Side-chain changes in a nanobody directed at hydroxymyristoyl-ACP dehydratase

The target was hydroxymyristoyl-ACP dehydratase from Bacteroidota, an enzyme of fatty acid synthesis.

Target sequence: MGIFEKALISGDELLEYIPQRCPFVMVDSYYGKRELSSFTGLTVRDGNVLTDGNLFSESGLIEHMAQSAAVSAGVDFIARGSSVPKGFIGAVSKMKIRMLPEVGKKLNTTITEIQKFQGISLVSAKVECEDQIVAECELKIFLQENE

Starting nanobody sequence: QVQLVESGGGLVQAGGSLRLSCAVSGRTGSITVMGWFRQAPGKEREFVAGINWENGKTYVADSAKGRFTISRDNAKNSVYLQMDSLKPEDTALYYCAARSIAYDPDEDTYSVQFYWGQGTQVTVSS

Computed backbone of the complex, before any changes:
Amino acid sequence: MGIFEKALISGDELLEYIPQRCPFVMVDSYYGKRELSSFTGLTVRDGNVLTDGNLFSESGLIEHMAQSAAVSAGVDFIARGSSVPKGFIGAVSKMKIRMLPEVGKKLNTTITEIQKFQGISLVSAKVECEDQIVAECELKIFLQENE
Amino acid sequence: QVQLVESGGGLVQAGGSLRLSCAVSGRTGSITVMGWFRQAPGKEREFVAGINWENGKTYVADSAKGRFTISRDNAKNSVYLQMDSLKPEDTALYYCAARSIAYDPDEDTYSVQFYWGQGTQVTVSS
Repeated sequence: MGIFEKALISGDELLEYIPQRCPFVMVDSYYGKRELSSFTGLTVRDGNVLTDGNLFSESGLIEHMAQSAAVSAGVDFIARGSSVPKGFIGAVSKMKIRMLPEVGKKLNTTITEIQKFQGISLVSAKVECEDQIVAECELKIFLQENE
Repeated sequence: QVQLVESGGGLVQAGGSLRLSCAVSGRTGSITVMGWFRQAPGKEREFVAGINWENGKTYVADSAKGRFTISRDNAKNSVYLQMDSLKPEDTALYYCAARSIAYDPDEDTYSVQFYWGQGTQVTVSS
């Protein structure tokens, strides 16, 4: 059974890790972490607000990768017994979008930690659909500590 | 940065109508989706209606389907929620929300943000 077959966290449970709510949620599954990589997913639905015609938009892919990074970071804090920081701030660089996924397709996303320094986490994101890479980027995640 | 200001809330009798407005200011060209959420006392904030900023496609929650209509006015950078056939269970604080993806050409990066307004109260009496 592949890593993207059994979600550890899905649906409404993911809402603990992000401020977005349906239909603004662009991540619906968390499959866990292996080494420095975390695995997330999204089934592209016609009801998703960032679907344009039959295709998931570039904005949707950017949101998906950003929200996937936020979920992955939030899970790490809870696993260490810490509270999830409020106000994830993402900067996205080195964006490459190779194709736009169709409605009904399942996105399999890998978030890999590159570097962590003083509350800033640099990660890479790779989104696959049907074993083909559809999007990649790097994200800087700025964690705002709870006051 | 994006700022959202709601207006149009108030007291209305059941079966009545009300129109909420959300004025959008700041870096409005970066907005991808806007919508309305509501929060009743003691309940979680819930989605009411949304609109794709680029293509105008709208989405309405099941609880409001057929009664509420979301629309936008590009010239005024405003989003509206027309609420008809109001029920006491529609009583809530209504929030405008926006998602933004802003490109910074100097750094070749995208900034992804989610913005909330202050809320406007809607009270529906029986």

The site comprised two target loops (P19 to F24 and G47 to D52), a helical face (E58 to A66), a strand and its continuation (I89 to M95), and the strand residue F142. Numbering runs sequentially along each chain rather than by an antibody scheme. All structures were predicted, and all binding outcomes were computed from them rather than measured.

The first design carried V112N in the binder's CDR3 and was predicted to be harmful. Valine had only grazed target I62, E63, G90 and V92, yet with asparagine the binder could not be placed reliably. An amide may be a poor match for this largely nonpolar spot.

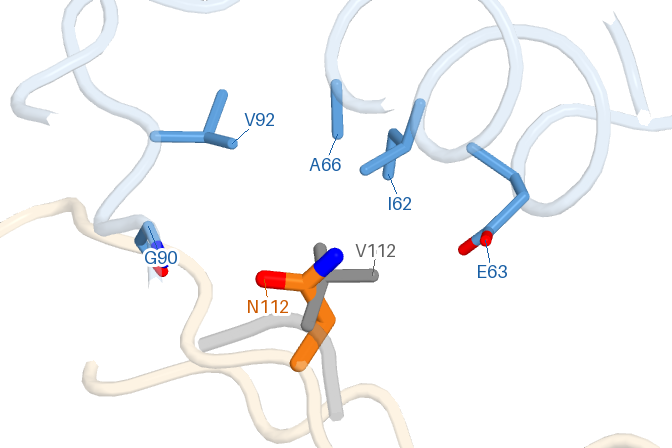
V112N near target I62, E63, G90 and V92, with the old side chain in gray, the new one in orange and target residues in blue. Here and below, any dashes link polar atoms that lie close in one sampled model; the description keeps to bonds found in a majority of the models.

T32A, in CDR1, was also predicted to be harmful. Threonine had rested against target S59, and shortening it, which presumably weakened that contact, left the binding arrangement uncertain.

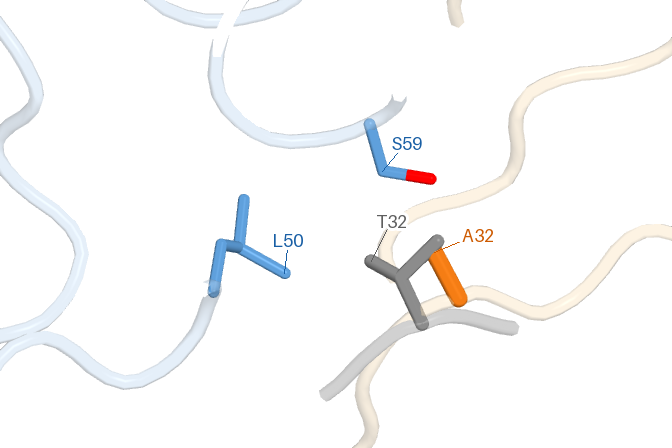
T32A beside target L50 and S59.

The CDR3 pair I101Y+Y110F was predicted to be very harmful. Binder I101 had lain against target S59 and I62, while Y110 met I62 and M95 and formed a backbone hydrogen bond with V92. No dependable complex emerged. A ring at 101 may have crowded the helix, but this design did not separate the swaps.

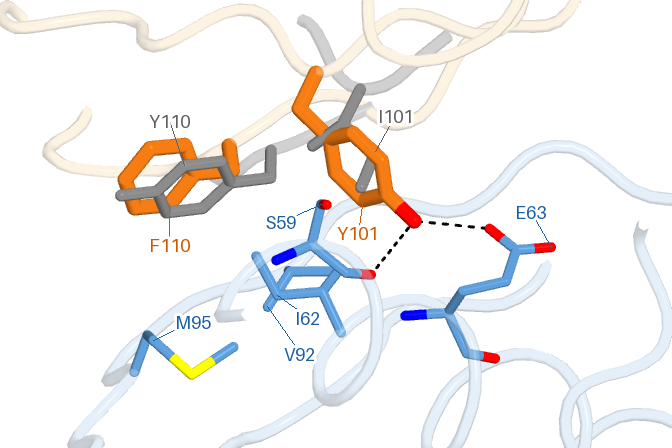
I101Y+Y110F with target S59, I62, V92 and M95.

E54R, in CDR2, was predicted to be helpful and gave the best design so far. Neither side chain touched the target consistently, so contacts did not explain the gain, although reversing the charge might have had a longer-range effect.

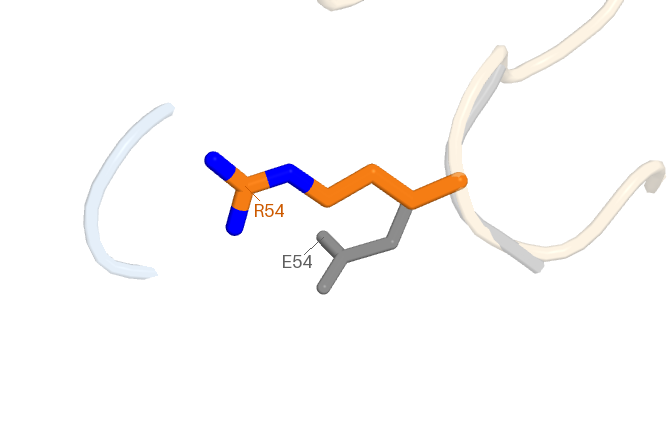
E54R, with no target residue close enough to be drawn.

With R54 carried forward, the neighbouring swap N55D was predicted to be harmful. Asparagine had hydrogen-bonded to the backbone of target T51, whereas aspartate put a negative charge near target D52. Repulsion between the two acids was the likely cost.

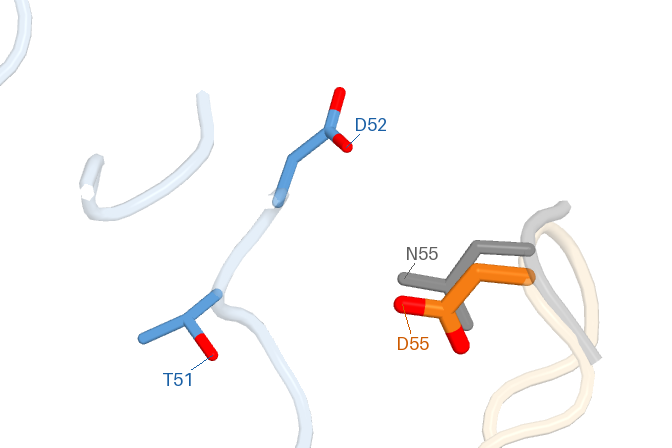
N55D next to target T51 and D52.

For D108S+Y110W, in CDR3, the prediction was strongly harmful. Binder D108 had only brushed target V92, S93 and K94, while Y110 had fitted against I62, V92 and M95. The altered binder had no credible placement, perhaps because tryptophan was too large, though removing the aspartate could also have mattered.

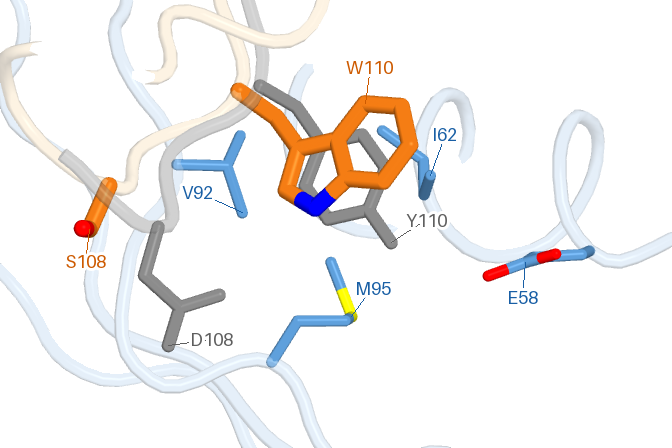
D108S+Y110W with target E58, I62, V92 and M95.

N52W+Y59F, in CDR2, was likewise predicted to be very harmful. Binder N52 and Y59 had hydrogen-bonded to the backbone of target V49 and N48, respectively. Both bonds disappeared as tryptophan settled against L50 and S57, and phenylalanine against G47 and V49. The new packing, including binder F37 on target C22, apparently could not compensate.

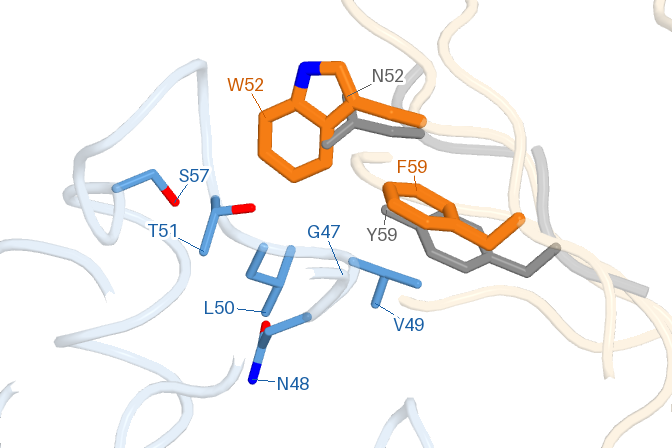
N52W+Y59F along target G47 to T51 and S57.

Combining T32A+Y110F was predicted to be harmful. Alanine scarcely reached target S59, whereas phenylalanine kept the tyrosine's packing and its backbone bond to target V92, and binder F114 gained target Q20. Together with the earlier result for T32A alone, this pointed to the alanine.

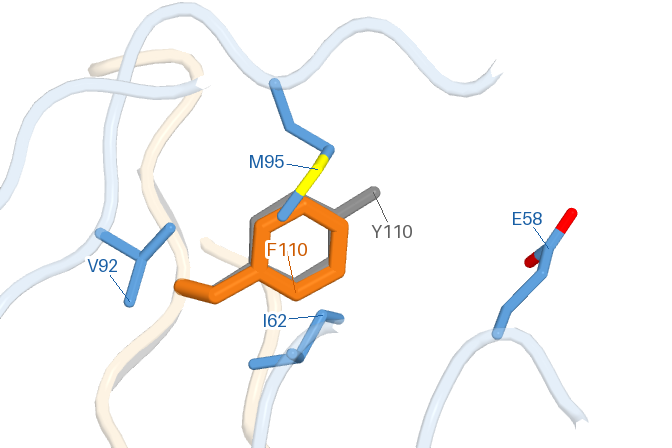
Y110F among target E58, I62, V92 and M95.

N55G+Y59F was predicted to be harmless but offered no gain, and was not kept. The pair gave up hydrogen bonds to the backbone of target T51 and N48, while F59 still covered target G47 to V49 and binder K57 found a bond to T51. This tolerance suggested that N52W had been the costlier partner of Y59F earlier.

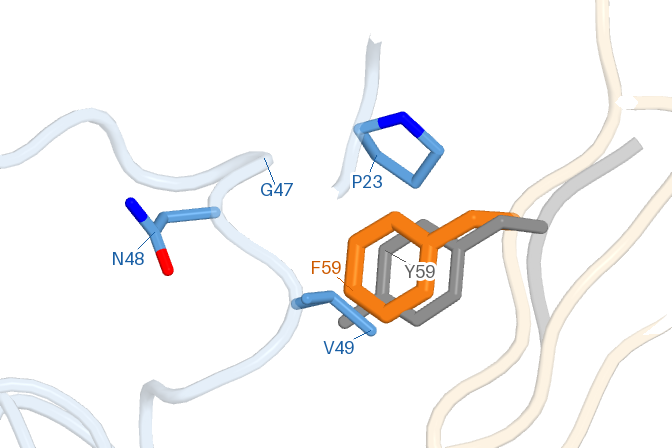
Y59F near target P23, G47, N48 and V49.

The modelling rated N52W+Y110M as severely harmful. It replaced both the amide bonded to target V49 and the ring lying against target I62, V92 and M95, and no trustworthy complex remained. Suspicion again fell on W52, but the methionine's share was unknown.

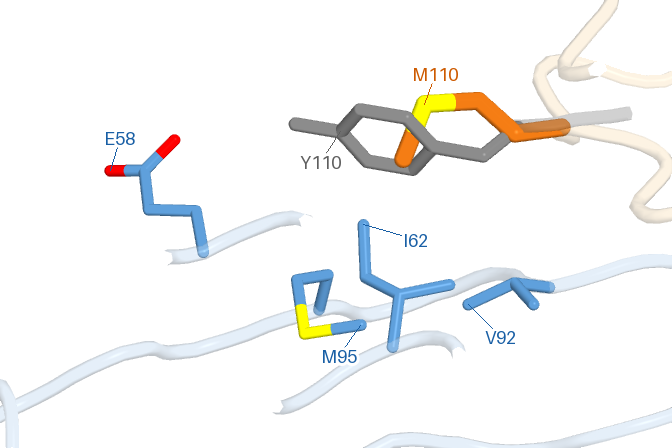
Y110M with target E58, I62, V92 and M95.

R99K+F114L, in CDR3, was predicted to be helpful, and both swaps entered the best design so far. Lysine preserved the arginine's salt bridge to target E63 and its contact with F24, and leucine met F24 as phenylalanine had. Slimmer side chains may have fitted better around that ring, but the unchanged contacts gave no clear explanation.

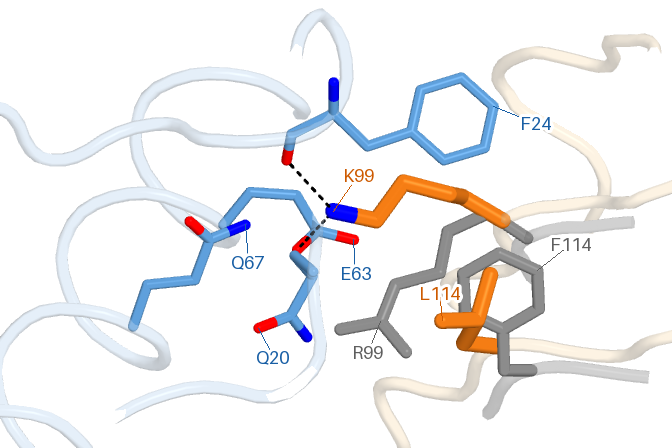
R99K+F114L around target Q20, F24, E63 and Q67.

On this background, the CDR2 pair K57L+Y59H was predicted to be harmful. Leucine exchanged the lysine's faint contact with target D46 for packing on V49. Histidine left V49 for G47 and N48, bonding to the G47 backbone, and binder F37 gained target R21. Losing a positive charge near D46 may have outweighed these additions.

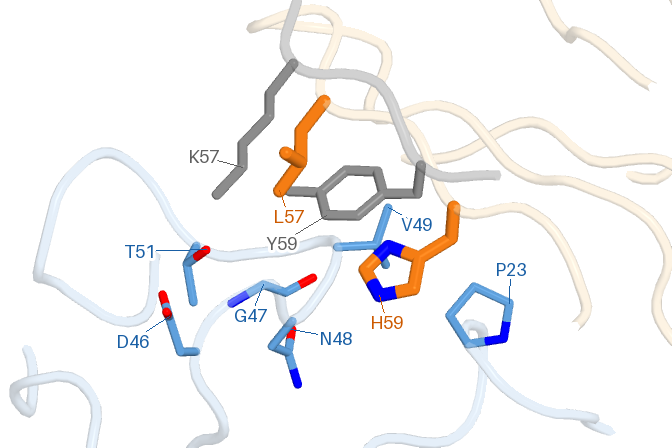
K57L+Y59H along target D46 to V49 and T51.

A helpful prediction followed for V112P, which joined the best design so far. Proline sat firmly against target V92, which valine had merely skimmed, and framework residue F37 of the binder gained target P23. Unlike asparagine, proline kept this position nonpolar, and it may also have stiffened CDR3 in a suitable shape.

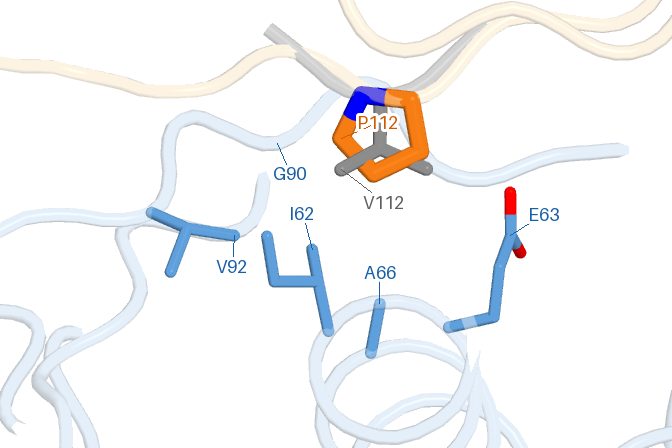
V112P facing target I62, E63, A66, G90 and V92.

Y59R was predicted to be harmless, a neutral change that was not adopted. Arginine gave up the tyrosine's packing on target G47 to V49 and its bond to N48, and binder N55 lost its bond to target D52. New hydrogen bonds from binder K57 to target D46, N48 and T51 possibly made up the difference.

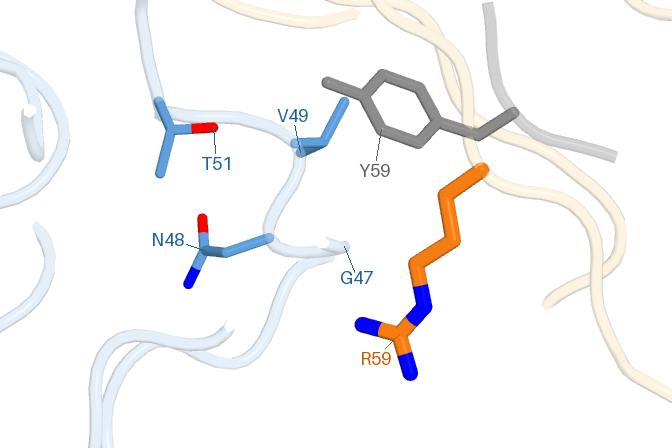
Y59R beside target G47, N48, V49 and T51.

T32Y was predicted to be highly harmful. Tyrosine reached beyond target S59 to L50 and E63, hydrogen-bonding to the latter, but binder F37 and A97 lost their contacts with target P23 and F24. The large ring seemed to have displaced the binder from that loop.

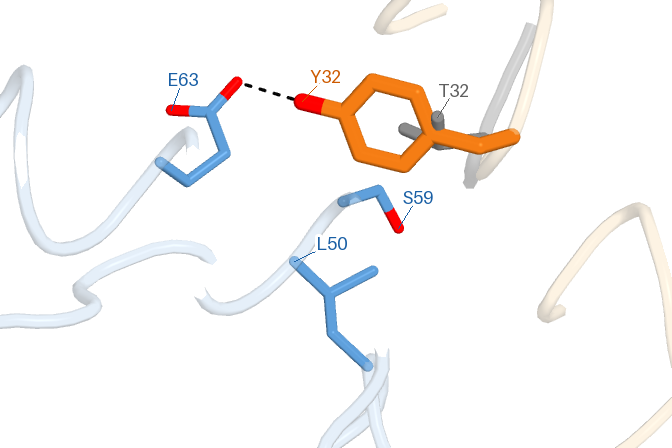
T32Y against target L50, S59 and E63.

In CDR3, A97L+I101L was also predicted to be very harmful. The leucines kept the existing partners, target F24 for position 97 and S59 and I62 for 101. However, binder L114 lost F24 and binder F37 lost P23, while framework F47 gained F24. Crowding around F24 was plausible, although altered branching at 101 could have contributed.

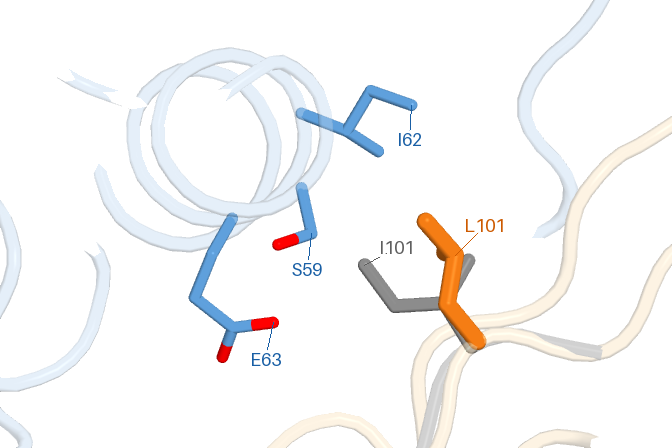
I101L beside target S59, I62 and E63.

The CDR3 swaps K99L+S111W were predicted to be helpful and were carried into the best design so far. Leucine still lay against target F24 and E63, without the salt bridge. Where serine had hardly touched target G90 and A91, tryptophan spread over I89, A91 and F142. Binder P112 gained target A66 and L114 gained P19, while A97 left F24. Greater hydrophobic burial probably accounted for the gain, though neither swap was tested alone.

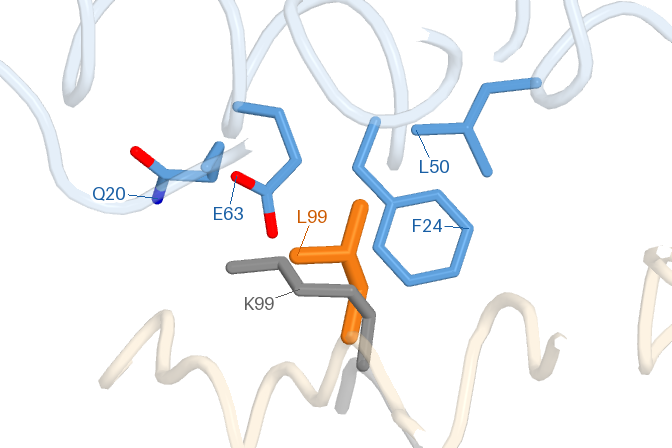
K99L with target Q20, F24, L50 and E63.

Y110F by itself was predicted to be harmless, and with no advantage it was not retained. Phenylalanine reproduced the packing on target I62 and M95 and the backbone bond to V92. The hydroxyl thus appeared dispensable, which made I101Y and T32A the likelier causes of the earlier losses involving this swap.

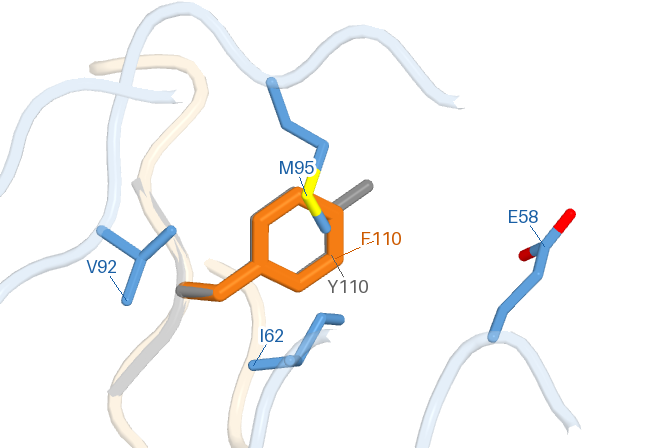
Y110F against target E58, I62, V92 and M95.

The best design overall differed from the start by E54R+R99L+S111W+V112P+F114L. It was predicted to bind far better, through a confidently modelled interface.

Final nanobody sequence: QVQLVESGGGLVQAGGSLRLSCAVSGRTGSITVMGWFRQAPGKEREFVAGINWRNGKTYVADSAKGRFTISRDNAKNSVYLQMDSLKPEDTALYYCAALSIAYDPDEDTYWPQLYWGQGTQVTVSS

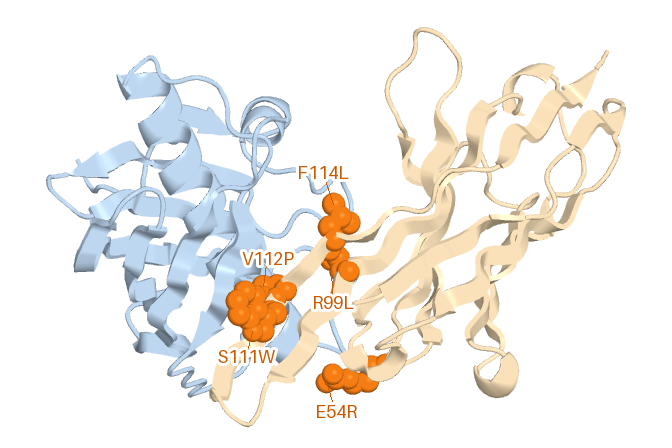
The whole final complex, with the target in pale blue, the binder in pale orange and side chains that differ from the start as orange spheres.

For this target, the predictions favored a mainly hydrophobic CDR3. That meant tryptophan at binder position 111 over target I89, A91 and F142, proline at 112 against I62, A66 and V92, and tyrosine or phenylalanine at 110, its backbone bonded to V92. Binder L99 and L114, together with the unchanged V33, F37 and F47, covered the target's P23 and F24 region, and a salt bridge to E63 was not required. Binder T32 and I101 suited the helix at target S59. In CDR2, the predictions favored keeping N52 bonded to the backbone of target V49 and having arginine at 54, while 55 and 59 allowed some variation.

The predictions disfavored an acid at binder position 55, asparagine at 112, and either alanine or tyrosine at 32. On the weaker evidence of paired swaps, they also argued against added bulk at 52, 97 or 101, tryptophan or methionine at 110, and K57L+Y59H. New contacts were poor guides when they came at the expense of packing on target P23 and F24.